The starting design was a helical minibinder of 76 residues that laid its first two helices against a Primase C-terminal 2 domain-containing protein from Siphonobacter. All the structures described here were modelled, and every effect on binding is a prediction rather than a measurement.

Target sequence: MKKLLDYAEDIRQNHPQIWKKGGNTQGNDSYDTLKEIVNRGHFEEKDRAFVQTWNAWKARHQNHTNIAGMVASLKWLAVPEVGLRKMKKVITEEVKKEK

Starting binder: MTLEELNEEVIKRALANSSISFDELSEVSDFVIQLFKYKDEGASPEELKRLYERYRKKYPNSELFEFVWELFLKIL

Modelled complex:
Amino acid sequence: MKKLLDYAEDIRQNHPQIWKKGGNTQGNDSYDTLKEIVNRGHFEEKDRAFVQTWNAWKARHQNHTNIAGMVASLKWLAVPEVGLRKMKKVITEEVKKEK
Amino acid sequence: MTLEELNEEVIKRALANSSISFDELSEVSDFVIQLFKYKDEGASPEELKRLYERYRKKYPNSELFEFVWELFLKIL
């Protein structure tokens, strides 16, 4: 999971216009919460309401074919390892378009 | 029992009297989603058991995957 967070943080910091293409206020807030939890290394009881929201989001958003959906999934750290390669390819192409 | 009801029970168990790693809870969450997806797509009990065994292999000492499986079996 830290590898996925490192990638997400790189996109947020270095490619903000791509980061902006997906997710909403809830997605941005979730990303901040997930960063804290990943850096802490574990979930605690105080996270219960967030974990319910996080699980519900993952269940509703299982397939992403465009940049907006992929960036949203990245904000929620809801990218299975098998899908990360495809996501990185698509995002890399968008990064090239910025230049 | 719905996916949301099962998740609520799993979260209660995972957080009771202890903390759980990000990676373990994330994988348990994915397991629940896949179980319901496979069931809705018509998977056989044998296919569902193979899915359980794949997740269980990653966390052989975790009681959460067995807890999910036992609850899920009651609704098959």

Along the binder's first helix, Leu3 met target Ala59, Asn7 met Asn55, Ile11 met Val51 and Gln52, and Leu15 rested against Phe43, Glu44, Glu45 and Arg48. The connecting loop ran past target His42 and Phe43. From the second helix, Phe22 reached into a hydrophobic pocket of the target, Leu25 lay beside it, and Ser26, Ser29, Asp30 and Ile33 followed the target surface from Trp54 to Gln62.

The first candidate was N7F, replacing the first-helix asparagine that lay against target Asn55. Predicted affinity increased, and this became the current lead. The phenylalanine kept the same partner, probably covering it with a broader surface. Elsewhere, binder Ala14 gained a contact with target Phe43, Asp23 one with Met1, and Gln34 a hydrogen bond to Gln62, while binder Leu3, Ser19 and Ile20 lost contacts. Some of the benefit may have come from that resettling.

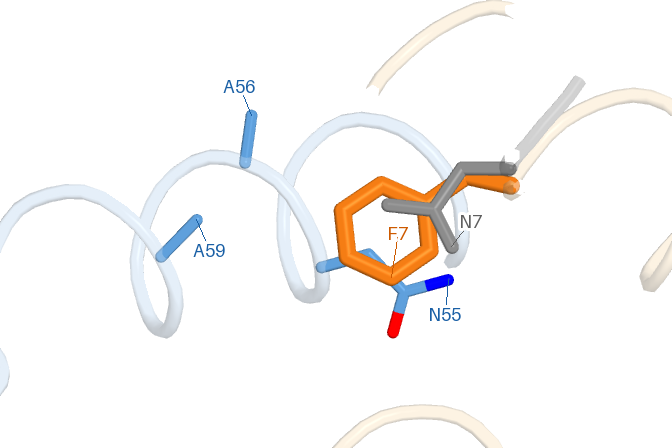
N7F beside target Asn55, Ala56 and Ala59, with the old side chain in gray, the new one in orange and the target's residues in blue. Here and below, any dashes link polar atoms that lie close in one sampled model; the text counts only contacts that most of the models share.

F22D changed the second-helix ring that sat among target Met1, Leu34, Ile37, Val38, Phe43 and Trp54. The candidate ranked about the same as the current lead and was not kept. Aspartate touched Met1, Gly41 and Phe43 and preserved the backbone hydrogen bond to Gly41, but no longer reached the rest of the pocket. Restored contacts from binder Ser19, Ile20 and Leu25 may have compensated, though the contacts do not fully explain such tolerance.

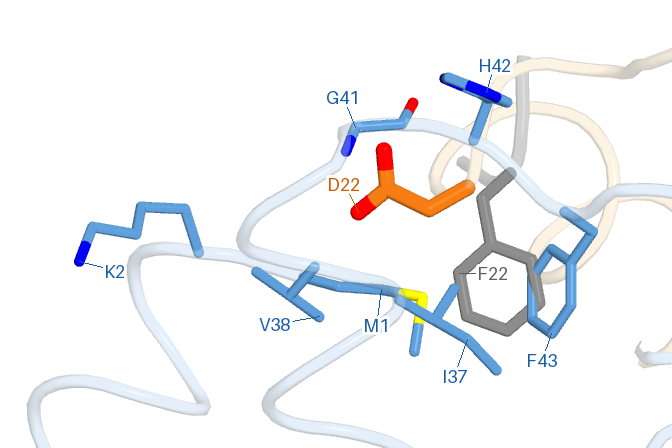
F22D with target Met1, Lys2, Ile37, Val38, Gly41, His42 and Phe43.

Farther along that helix, I33Y replaced an isoleucine nestled against target Lys58, Ala59 and Gln62. Computed binding went down. Tyrosine kept Ala59 and Gln62 but lost Lys58, and the hydrogen bond from binder Gln34 to Gln62 disappeared, as did the contact between binder Phe22 and target Phe43. The larger ring may have shifted the helix on the target.

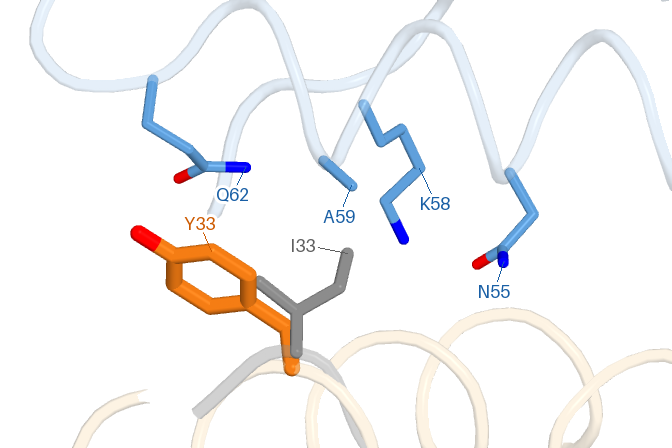
I33Y with target Asn55, Lys58, Ala59 and Gln62.

I33Q put a flexible, polar side chain in place of the same isoleucine, next to the same three target residues. This candidate was also predicted to bind more weakly. Glutamine held Lys58 and Ala59 but not Gln62, with the same losses elsewhere as for tyrosine. Together, the two results suggest that a compact, branched hydrophobe fits this patch best, and Ile33 stayed.

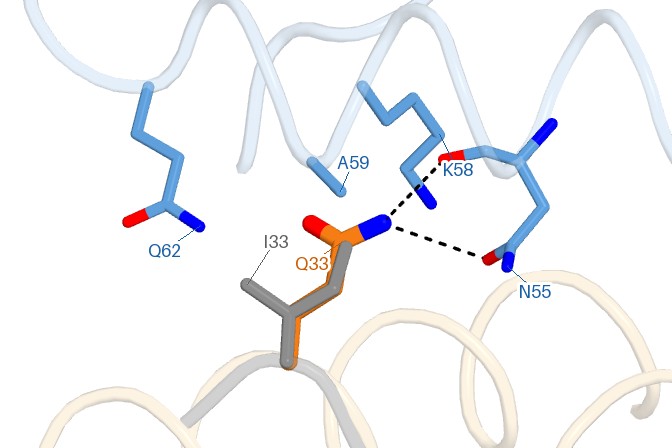
I33Q alongside target Asn55, Lys58, Ala59 and Gln62.

Back on the first helix, I11V took one carbon off the residue touching target Val51 and Gln52. The predicted effect was neutral, so isoleucine remained. Valine only grazed those two residues, along with Phe43, Arg48 and Asn55. Looser packing here apparently cost little.

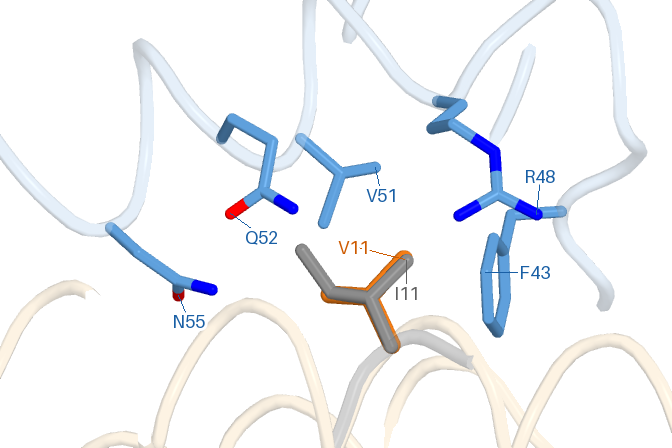
I11V with target Phe43, Arg48, Val51, Gln52 and Asn55.

K49R exchanged a lysine on the binder's third helix that had no lasting contact with the target. Predicted affinity was essentially unchanged, and the substitution was set aside. Arginine made no lasting contact either, as one might expect of a charge-preserving swap away from the interface.

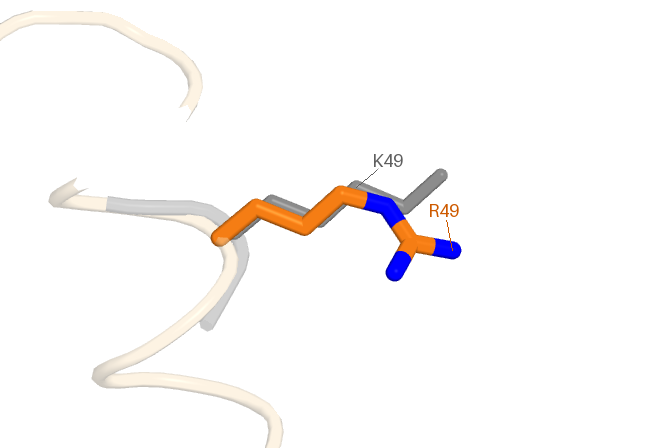
K49R, with no target residue near enough to be drawn.

Next came L25F, at a second-helix leucine whose only steady partner in the current lead was target Phe43. The candidate was predicted to bind more tightly, making N7F+L25F the current lead. The new ring bridged target Phe43, Val51 and Trp54, while neighbouring binder Ser26 eased away from Trp54. Phenylalanine probably filled a hydrophobic space, lined by two aromatic residues, that leucine had only partly occupied.

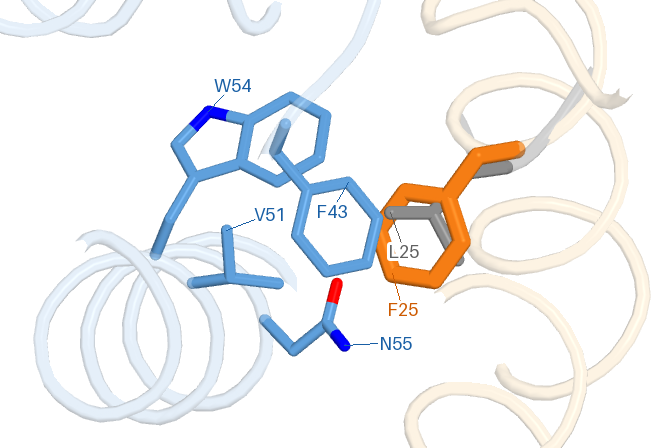
L25F among target Phe43, Val51, Trp54 and Asn55.

A14S added a hydroxyl to the first-helix alanine lying against target Phe43. Computed binding held level, and alanine was retained. Serine touched the same ring and gained no hydrogen bond to the target, which suggests that either small side chain could serve here.

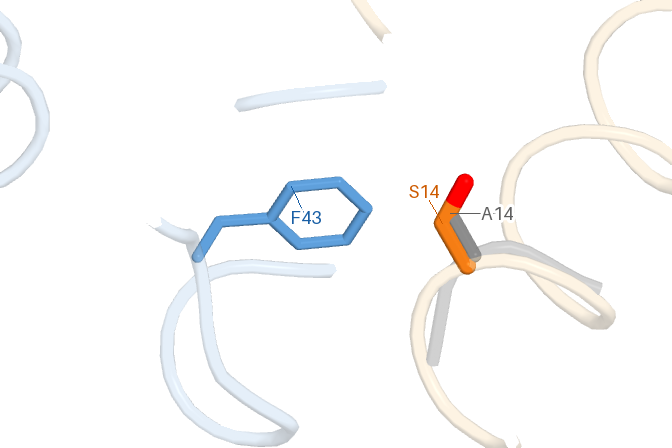
A14S next to target Phe43.

R56I replaced a third-helix arginine that had no steady partner on the target. It ranked about even with the current lead and was not carried forward. Isoleucine also stayed clear of the target, so removing the charge presumably had little bearing on the interface.

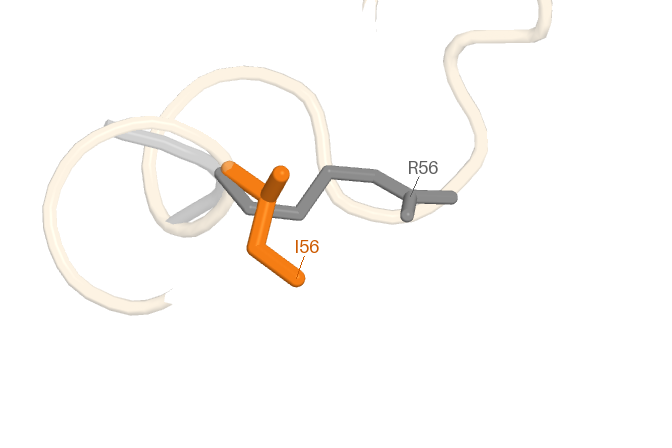
R56I, where no target residue lies close enough to show.

Near the binder's N-terminus, L3Y enlarged a leucine that by now only brushed target Ala59. The predicted effect was negative. Tyrosine actually made firmer contact with Ala59, so the contacts do not explain the decline. A large, partly polar ring may simply have been awkward at this edge.

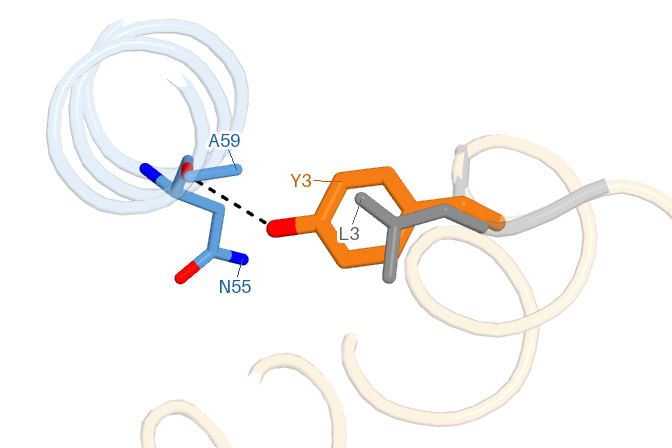
L3Y near target Asn55 and Ala59.

L3V instead shortened that leucine, with its glancing contact on target Ala59. Predicted affinity stayed about where it was, and Leu3 was kept. Valine had no steady contact with the target, implying that the light touch on Ala59 had contributed little.

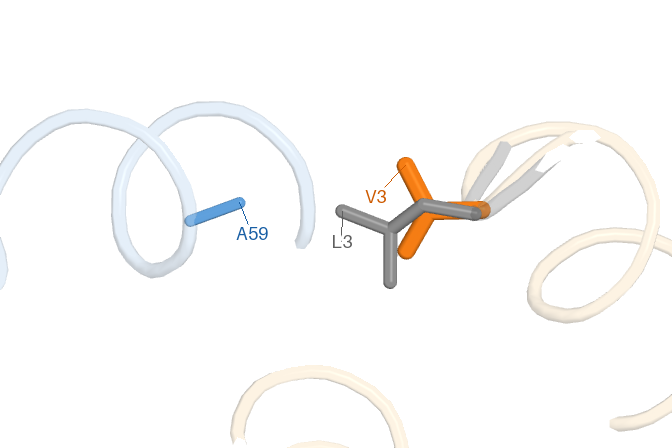
L3V with target Ala59.

I11V was then tried in the N7F+L25F background, where the isoleucine touched target Phe43 as well as Val51 and Gln52. Again the ranking hardly moved, and the current lead stood. Valine retained only Phe43, so in both backgrounds the position seemed to tolerate a slightly smaller hydrophobe without profiting from it.

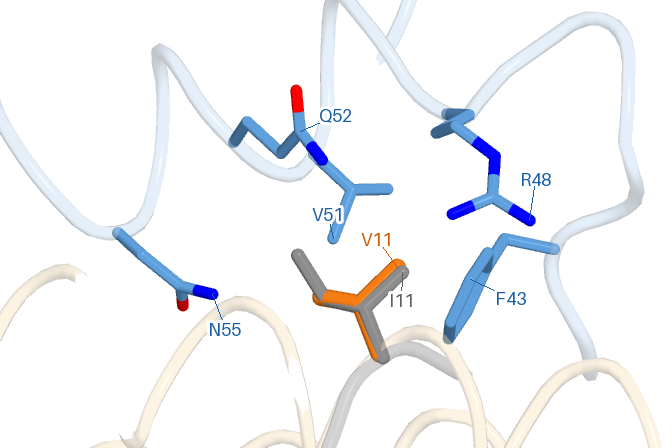
I11V in the N7F+L25F background, with target Phe43, Arg48, Val51, Gln52 and Asn55.

S26D put a negative charge on the second helix, where serine lightly touched target Met1, Trp54 and Lys58. Computed binding showed no clear change, and serine stayed. Aspartate nonetheless lay against Trp54 and formed both a salt bridge and a backbone-mediated hydrogen bond with Lys58. The cost of desolvating the carboxylate may have cancelled these gains, particularly as that lysine already paired with binder Asp30.

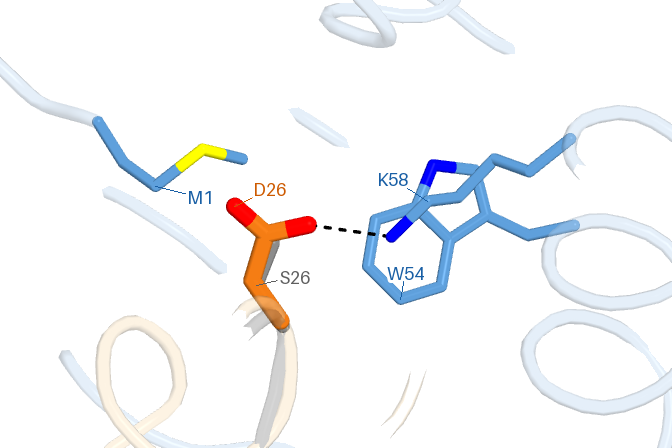
S26D beside target Met1, Trp54 and Lys58.

F7L swapped the ring lying on target Asn55 for an aliphatic side chain. The candidate was predicted to bind about as well as the current lead, which kept Phe7. Leucine still covered Asn55, and elsewhere binder Glu8 formed a salt bridge with target Arg48. Taken with N7F, this suggests that a sizeable nonpolar side chain mattered more here than aromaticity.

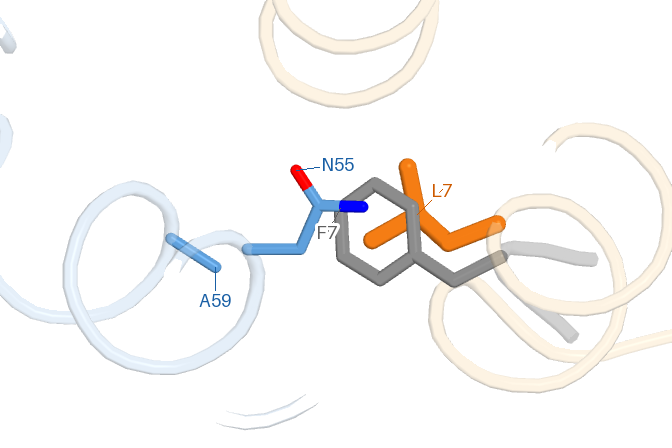
F7L with target Asn55 and Ala59.

S29N lengthened the second-helix serine that hydrogen-bonded to target Asn55. Predicted affinity decreased. Asparagine kept a hydrogen bond to Asn55 and also pressed against it, and new contacts appeared elsewhere, so lost contacts do not account for the result. The bulkier amide may have crowded a spot that suited a small hydroxyl.

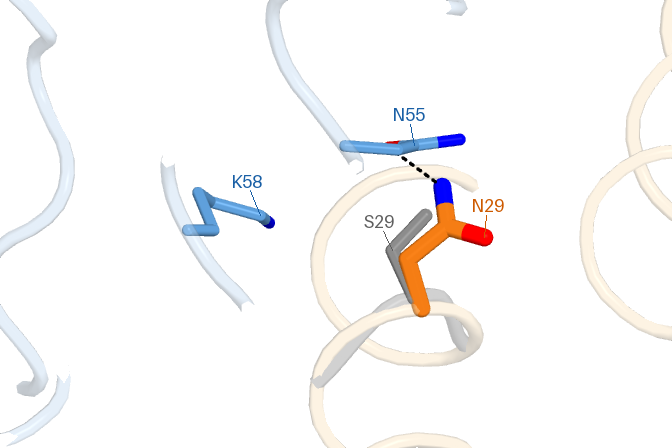
S29N next to target Asn55 and Lys58.

I11F introduced a ring where isoleucine met target Phe43, Val51 and Gln52. It ranked lower than the current lead. Phenylalanine kept Phe43 and Val51, left Gln52 and reached Asp47 and Arg48. Although binder Glu8 and Ser26 gained interactions, the backbone hydrogen bond between binder Phe22 and target Gly41 was lost. Since valine had been tolerated, the likeliest reading is that extra bulk disturbed the binder's seating.

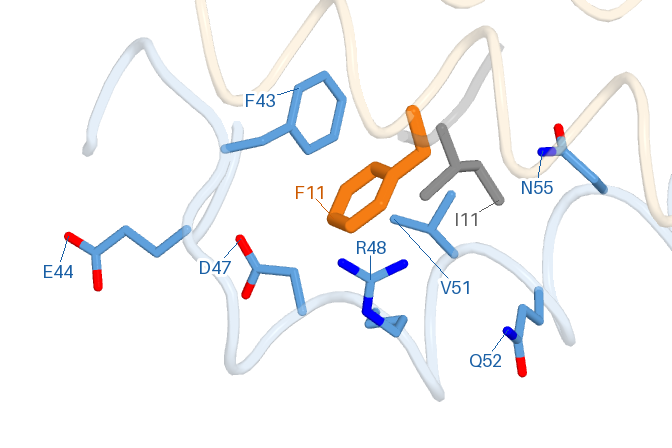
I11F among target Phe43, Glu44, Asp47, Arg48, Val51, Gln52 and Asn55.

The best design overall was therefore N7F+L25F, which ranked far higher than the start and had a confidently predicted interface.

Final binder: MTLEELFEEVIKRALANSSISFDEFSEVSDFVIQLFKYKDEGASPEELKRLYERYRKKYPNSELFEFVWELFLKIL

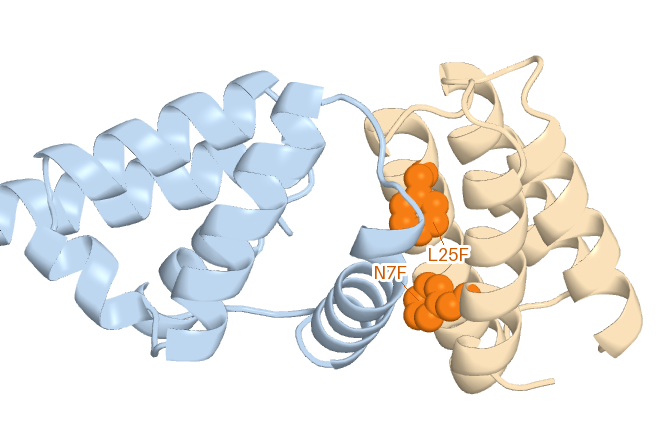
The whole final complex, with the target in pale blue, the binder in pale orange and the side chains of Phe7 and Phe25 as orange spheres.

Against this target, the predictions favored a binder that covered the hydrophobic surface around Phe43, Val51 and Trp54. An aromatic ring at binder position 25 spanned all three, supported by a modest branched hydrophobe at 11, a small residue at 14 and Leu15, which was never varied. Binder Phe22 filled the adjoining pocket, although aspartate there ranked similarly. Around target Asn55, the preference was for phenylalanine or leucine at position 7 and a small hydrogen-bonding serine at 29. Beyond that, isoleucine at 33 suited target Lys58, Ala59 and Gln62, flanked by the binder's Asp30 salt bridge and Gln34 hydrogen bond.

The predictions argued against tyrosine at binder position 3, phenylalanine at 11, asparagine at 29, and tyrosine or glutamine at 33. They showed no benefit from a second acid near target Lys58 or from the third-helix substitutions. What they favored was more nonpolar surface at positions 7 and 25, with the side chains at 11, 29 and 33 kept compact.